# Mutating a nanobody against a Micromonas glutaredoxin domain

The starting design is a 120-residue nanobody (VHH) that finds no reliable position on its target in the prediction. That target is a glutaredoxin domain-containing protein from Micromonas, possibly represented here by a single domain.

Target sequence: MTRLTGLVSGKIESNDVVVWAKSWCPYCDKVKALFQTMEVTHLAVDLDKFNEEKALVKVLTEMTGQRTVPNVFIGGAHVGGCDDTMALKESGELQRMLKDLGVSFKDDA

Starting nanobody: EVQLAESGGGLVEPGGSLRLSCAASGRFFSLLTMGWGRQAPGKQRELVATIDHKGSTDYVDSVKGRFTISRDNAKNTVYLQMNSLKPEDTAVYYCNARRIGIGGRSIESWGQGTQVTVSS

Modelled complex:
Amino acid sequence: MTRLTGLVSGKIESNDVVVWAKSWCPYCDKVKALFQTMEVTHLAVDLDKFNEEKALVKVLTEMTGQRTVPNVFIGGAHVGGCDDTMALKESGELQRMLKDLGVSFKDDA
Amino acid sequence: EVQLAESGGGLVEPGGSLRLSCAASGRFFSLLTMGWGRQAPGKQRELVATIDHKGSTDYVDSVKGRFTISRDNAKNTVYLQMNSLKPEDTAVYYCNARRIGIGGRSIESWGQGTQVTVSS
């Protein structure tokens, strides 16, 4: 019960950028590719590789209200899914957030 | 941690208008759900308007059609346009910010408040 919550919270707390994902999900691939192209250090966690997949999704859903992947956190703050992350990139807010955290990134514009 | 500073309160006649502003400092303004609450003398503070990070708004019935909440993410500012003010709108108005914190718990911040008085 609290073990999986602690695992999820621990990864969110210990990493500047966390992408909760599934290995087969094309929207997850888009978000991973965004951070790869920006040269942003990130932790991608493929939930489908865990026996506890359903329980981990339930923990994330209870924490955030979002049951879907990708489920993105930056600086411990919940960003949302693929569309939310891309919107932050397009508006320049993603870059500001990364700068505020001291996270290195490659600015393409 | 978000710090909030309200301005724009004052004395206004019934039927008048005021625009409140709230400057937010701290990280990640664009992810916050912002809002305005008010506390009238002898009453509990009530949240009257909210605007989420996507710009979706919600209002309590008593202010619908008269109050408009808006945000400017470039300026880290949220506004409350108050029209057709009534004496029952008299209260201290507080800016509110919310987000999901580590561990999934809602983290909420309130400002110091600005007085709005609607009186003849």

All structures and binding outcomes here are computed, not measured. Residues are numbered sequentially along each chain, without an antibody numbering scheme. Mutations are always in the nanobody, and each candidate is built from and compared with the best design so far.

## Candidate 1: S30H

S30H replaces a small CDR1 serine, which has no assignable contacts, with histidine. The candidate comes out behind in the prediction and is dropped. It still lacks a dependable pose, so contacts cannot explain the decline.

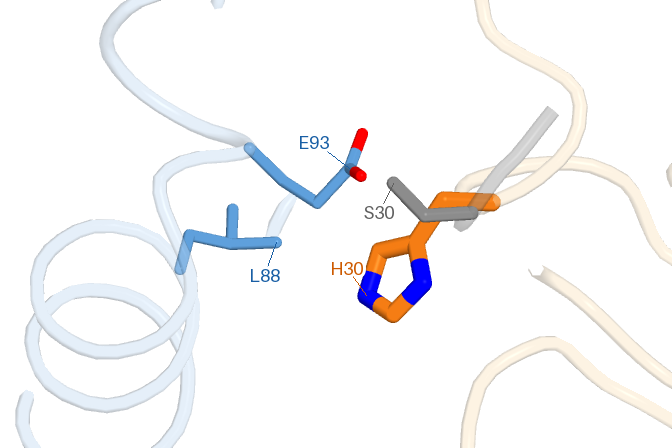
S30H near target L88 and E93, with the old side chain in gray, the new one in orange and target residues in blue. Here and below, any dashes link polar atoms that lie close in one sampled model; some don't hold up in repeat predictions, and the text doesn't count them.

## Candidate 2: F28W and H53R

F28W enlarges an aromatic residue in CDR1, and H53R puts a long, positive side chain in CDR2. Neither old residue has defined contacts. Predicted binding is far stronger, and both mutations are kept.

The nanobody now has a defined pose. W28 lies against target I74, G75, A77, M97, D100 and L101 and hydrogen bonds to D100, while R53 hydrogen bonds to the backbone of target H78 and V79. Tryptophan plausibly suits this patch by offering both a broad nonpolar face and a hydrogen bond donor, but the credit belongs to the pair.

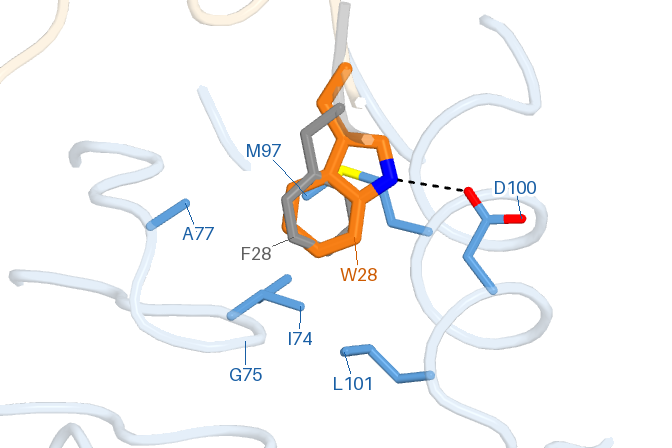
F28W with target I74, G75, A77, M97, D100 and L101.

## Candidate 3: S30R and L31F

S30R and L31F enlarge neighboring CDR1 residues. S30 hydrogen bonds to target E93, and L31 grazes target A77, H78, V79, L88 and M97. The candidate underperforms badly in silico and is discarded. No reliable pose remains, perhaps because one or both side chains crowd the interface.

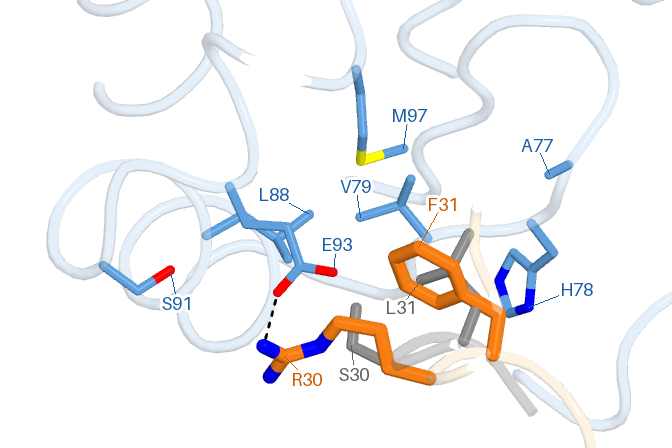
S30R and L31F with target A77, H78, V79, L88, E93 and M97.

## Candidate 4: R105G

R105G removes a CDR3 arginine that makes no lasting contact with the target. Predicted binding is essentially unchanged, and R105 stays. Glycine makes no lasting contact either, although nanobody L31 now packs against target M97. A side chain that does little at the interface apparently costs little to remove.

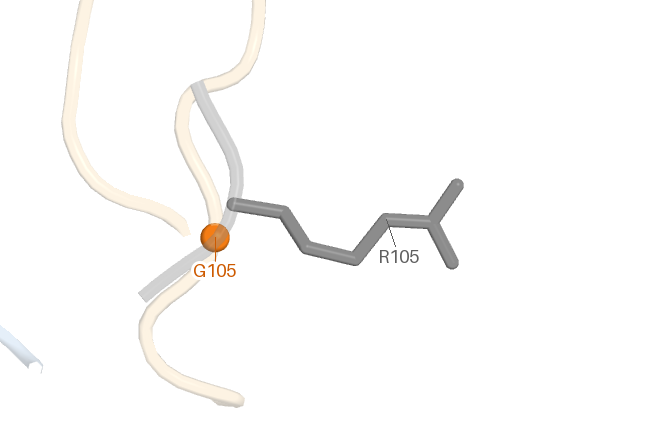
R105G, with no target residue close enough to be drawn.

## Candidate 5: S30K and R99M

S30K replaces the serine bonded to target E93, and R99M replaces a CDR3 arginine that brushes target A77. This pair comes out far behind in the prediction and is set aside. The pose becomes uncertain. Lysine might seem a natural partner for glutamate, but it may be too long here, and R99M could also be responsible.

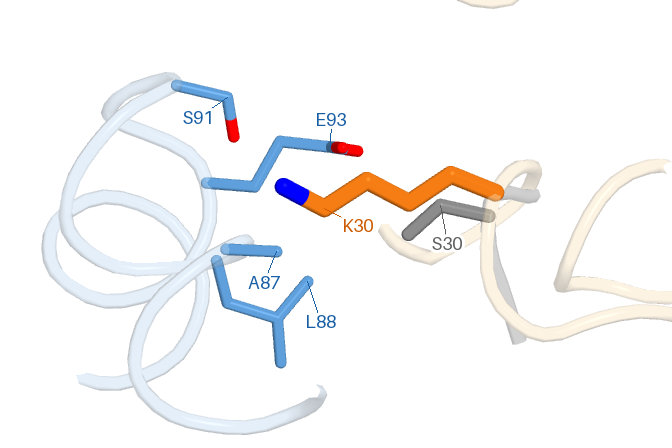
S30K, overlaid on the earlier design's pose, with target A87, L88, S91 and E93.

## Candidate 6: S30G

S30G strips away the side chain that hydrogen bonds to target E93. Predicted binding is much weaker, so serine stays. This single mutation is enough to leave the pose unresolved. Glycine offers nothing for E93 to touch and may also make CDR1 too flexible.

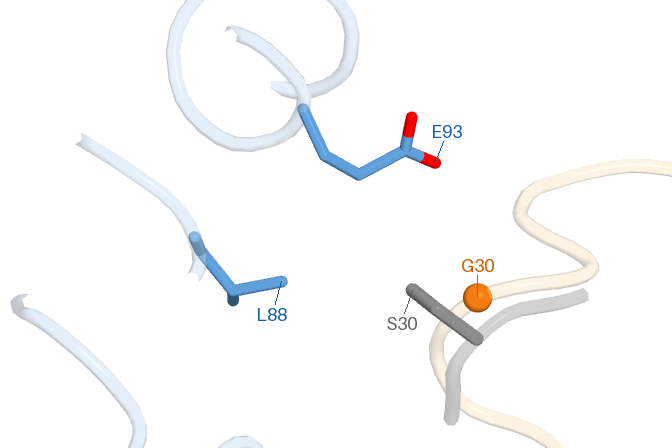
S30G with target L88 and E93.

## Candidate 7: W28V and G103L

W28V shrinks the tryptophan that covers the target patch around M97 and bonds to D100. G103L enlarges a CDR3 glycine that skims target S9 and M63. In silico, the candidate underperforms by a wide margin and is rejected. It has no dependable pose. Valine probably covers too little of the patch, though leucine could also disturb CDR3.

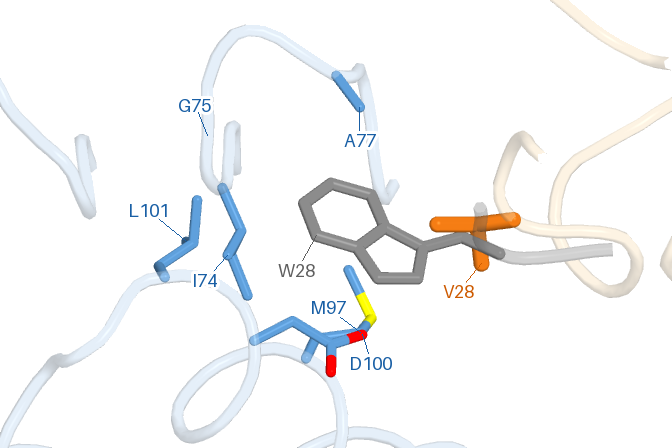
W28V, overlaid on the earlier design's pose, with target I74, G75, A77, M97, D100 and L101.

## Candidate 8: W28F and S30A

W28F and S30A remove the groups that hydrogen bond to target D100 and E93, respectively. The candidate comes out about level in the prediction and is not adopted.

F28 still rests on target G75, A77, M97 and L101, and A30 packs against E93. Elsewhere, nanobody L31 gains packing on target M97 and G104 gains a backbone hydrogen bond with target M63, while R53 loses its bond to target H78. Neither CDR1 hydrogen bond seems essential in this design, although the new contacts may be compensating.

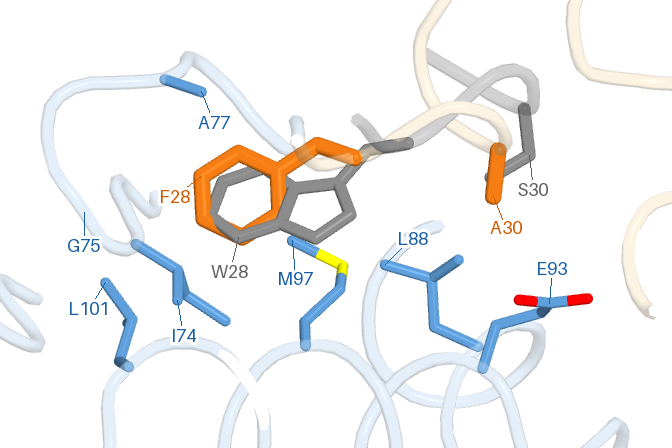
W28F and S30A with target G75, A77, L88, E93, M97 and L101.

## Candidate 9: I102V and G104R

In CDR3, I102V shortens a residue that packs against target E13 and G76, and G104R replaces a glycine that lightly touches target E62 and M63. Predicted binding is stronger, and this becomes the best design so far.

V102 nestles against target S9, I12 and E13 and forms a backbone-to-backbone hydrogen bond with G76. Nanobody I100 gains packing and a similar bond with target H78, and L31 packs on target M97. R104 has no steady partner. The smaller valine may let CDR3 settle closer to the target, though arginine could also be reshaping the loop.

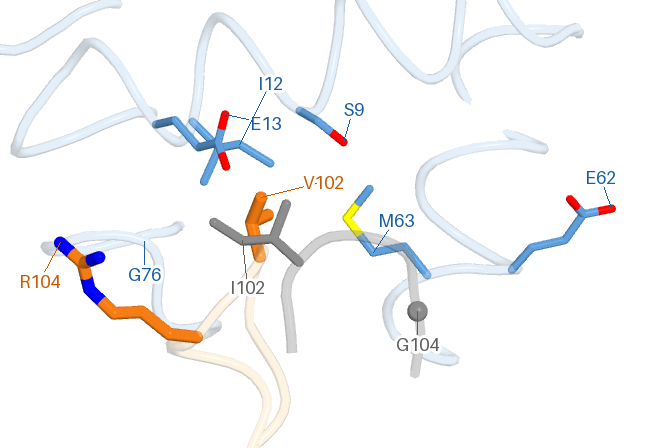
I102V and G104R with target S9, I12, E13, E62, M63 and G76.

## Candidate 10: R53S and I100N

R53S shortens the arginine that bonds to the backbone of target H78 and V79. I100N replaces an isoleucine that packs against target T64 and H78 and pairs with the H78 backbone. The candidate underperforms in silico, and neither mutation is kept.

S53 makes no steady contact, and N100 keeps the backbone bond but loses the packing. Serine is probably too short and asparagine too polar, but their effects cannot be separated.

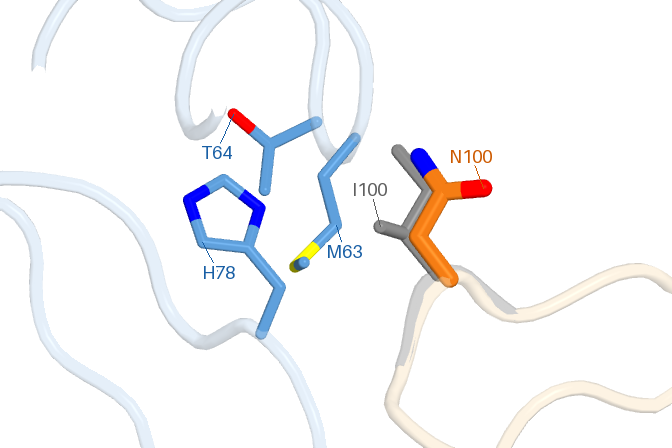
I100N with target M63, T64 and H78.

## Candidate 11: R105G

R105G returns in a design that now carries V102 and R104. Here R105 packs against target G75 and G76 and hydrogen bonds to the G75 backbone. The candidate comes out ahead in the prediction, and G105 is carried forward.

Glycine only grazes target G75, G76 and A77. Nanobody R99 gains packing on A77, while L31 loses packing on target V79. Removing the bulky arginine may let CDR3 sit more comfortably, even at the price of a hydrogen bond. The contrast with candidate 4 shows how a mutation's effect can depend on its neighbors.

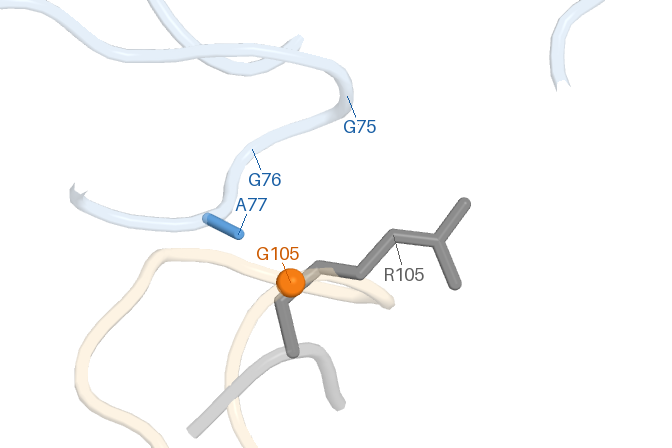
R105G with target G75, G76 and A77.

## Candidate 12: S30N

S30N swaps the serine bonded to target E93 for a somewhat larger polar residue. Predicted binding is far weaker, and the mutation is dropped. The model no longer places the nanobody reliably. Asparagine can also donate hydrogen bonds, so size or shape is the likelier problem.

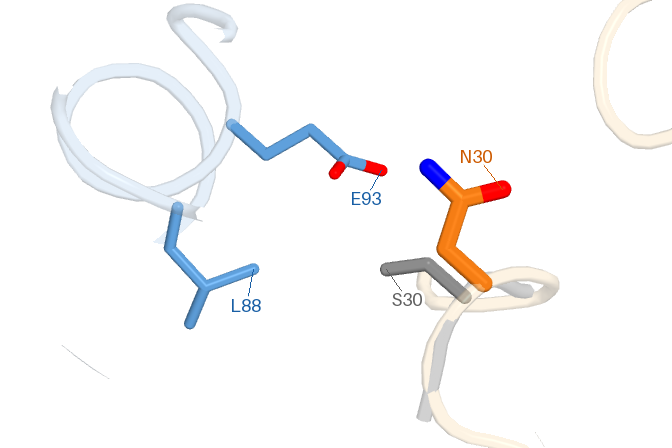
S30N, overlaid on the earlier design's pose, with target L88 and E93.

## Candidate 13: G101N and G103A

G101N and G103A add side chains on either side of nanobody V102. G101 skims target G76, A77 and H78, and G103 skims target E13. The pair falls far behind in the prediction, so both glycines stay.

N101 only brushes G76, and A103 only brushes E13. Meanwhile, nanobody R99 loses its packing on A77, and V102 its packing on E13. One or both glycines may permit a backbone shape that seats the loop.

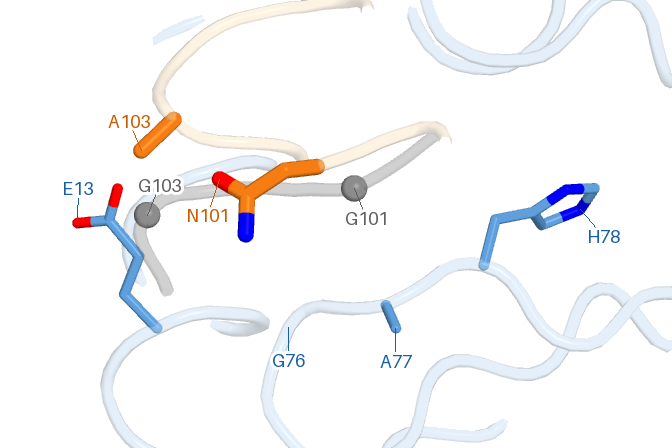
G101N and G103A with target E13, G76, A77 and H78.

## Candidate 14: W28F and G105R

W28F replaces the tryptophan that packs against target A77, M97, D100 and L101 and bonds to D100. G105R restores arginine where glycine grazes target G75, G76 and A77. The candidate underperforms heavily in silico and is discarded.

F28 keeps A77, M97 and L101 but loses D100. R105 bonds to the G75 backbone and packs on G76, and nanobody L31 regains target V79. Undoing candidate 11 probably explains part of the loss. Phenylalanine may add to it, although it was tolerated alongside A30 in candidate 8.

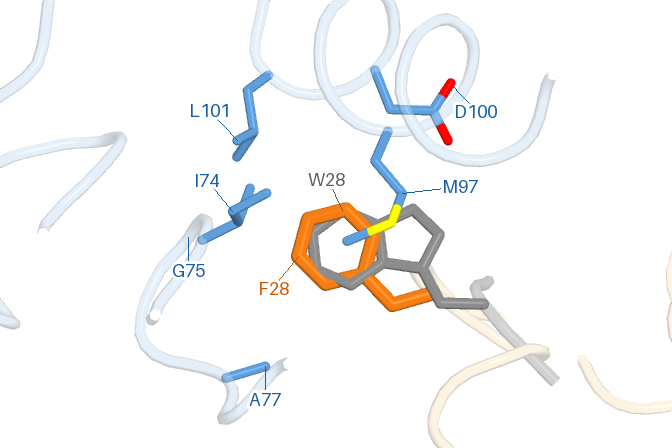
W28F with target I74, G75, A77, M97, D100 and L101.

## Candidate 15: R27K and G105R

R27K changes a CDR1 arginine that rests against target D100, and G105R again replaces the glycine lying near target G75, G76 and A77. Predicted binding is weaker, and neither mutation is retained.

K27 packs against D100 and forms a salt bridge with it. R105 packs on G75, G76 and A77 and bonds to the G75 backbone. Nanobody L31 gains packing on target V79 and R53 a bond to target H78, but R99 again lacks its packing on A77. Added contacts evidently need not improve a prediction, and candidate 11 points to R105 as the likely cause.

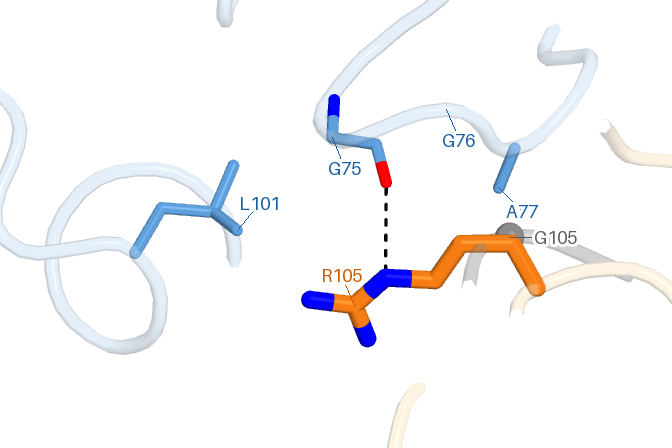
G105R with target G75, G76, A77 and L101.

## Candidate 16: R27K

R27K now stands alone, replacing the arginine that packs against target D100. The candidate performs about the same in silico, and R27 stays. Lysine also packs against D100, this time without a salt bridge. Either long, positive side chain seems to serve, which supports attributing the loss in candidate 15 to G105R.

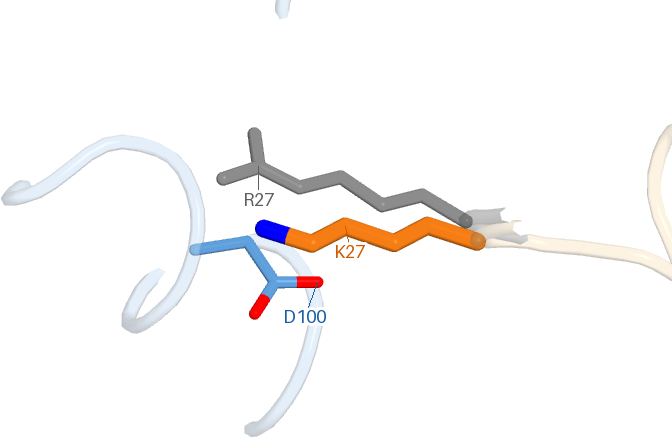
R27K with target D100.

## Candidate 17: S30T

S30T adds a methyl group to the serine that bonds to target E93. Predicted binding hardly changes, and serine is retained. Threonine touches target L88 and E93 only lightly, without the hydrogen bond. Taken with the alanine, glycine and asparagine variants, this suggests that having a small side chain matters more than the bond itself.

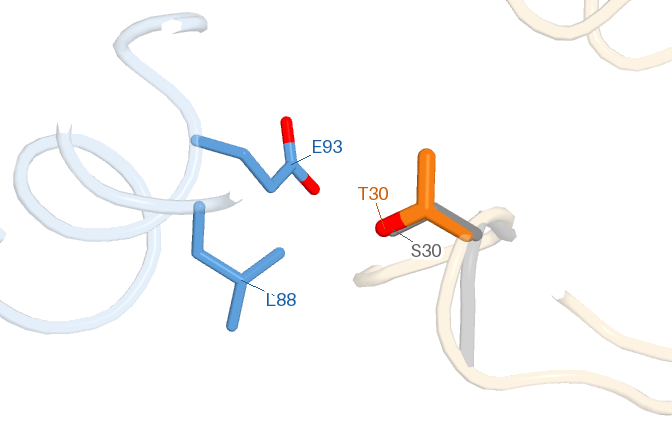
S30T with target L88 and E93.

## Candidate 18: L31N

L31N puts a polar residue of similar size in place of the leucine that packs against target M97. The candidate comes out behind in the prediction and is dropped.

N31 loses M97 and only brushes target A77, H78 and V79. Nanobody R53 gains packing on V79, while R104 packs on target G75 and forms a salt bridge with target D16. These gains apparently do not offset the lost nonpolar contact with methionine.

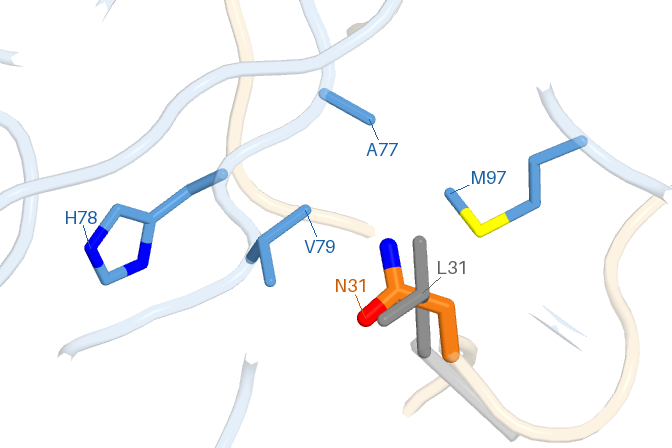
L31N with target A77, H78, V79 and M97.

## The final design

The best design overall is candidate 11, which carries F28W, H53R, I102V, G104R and R105G. Its predicted binding is far stronger than that of the starting design, and its interface is modelled with confidence.

Final nanobody: EVQLAESGGGLVEPGGSLRLSCAASGRWFSLLTMGWGRQAPGKQRELVATIDRKGSTDYVDSVKGRFTISRDNAKNTVYLQMNSLKPEDTAVYYCNARRIGVGRGSIESWGQGTQVTVSS

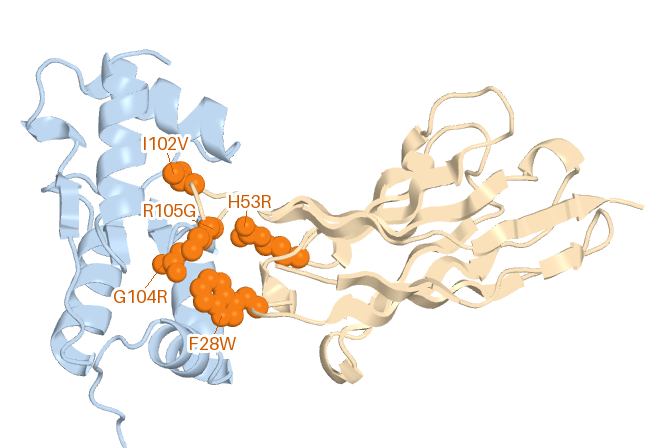
The whole final complex, with the target in pale blue, the nanobody in pale orange and side chains that differ from the start as orange spheres.

## What this target wants from a binder

The predictions favor a binder that engages the target's G75–G76 loop, the strand from A77 to V79 and the surrounding helices.

In CDR1, they favor a large aromatic residue at 28, preferably tryptophan, to cover target A77, M97 and L101 and bond to D100. Position 31 suits a nonpolar leucine against M97, and 27 accepts arginine or lysine beside D100. Position 30, next to target E93, needs a small side chain: serine or threonine, or alanine in the one pairing tried.

In CDR2, the favored design uses the long R53 to reach the backbone of target H78 and V79. K54 forms a salt bridge with target D84, though its importance is untested.

In CDR3, nonpolar I100 packs on target T64 and H78, and the compact V102 on target S9, I12, E13 and M63. Their backbones bond to H78 and G76, respectively, while R99 rests on target A77. Glycine is favored at 105 and, as a pair, at 101 and 103.

The predictions argue against glycine or anything larger than threonine at 30, asparagine at 31, and arginine at 105 once V102 and R104 are present. Less certainly, because the evidence comes from paired mutations, they discourage a small residue at 28 or 53 and a polar one at 100.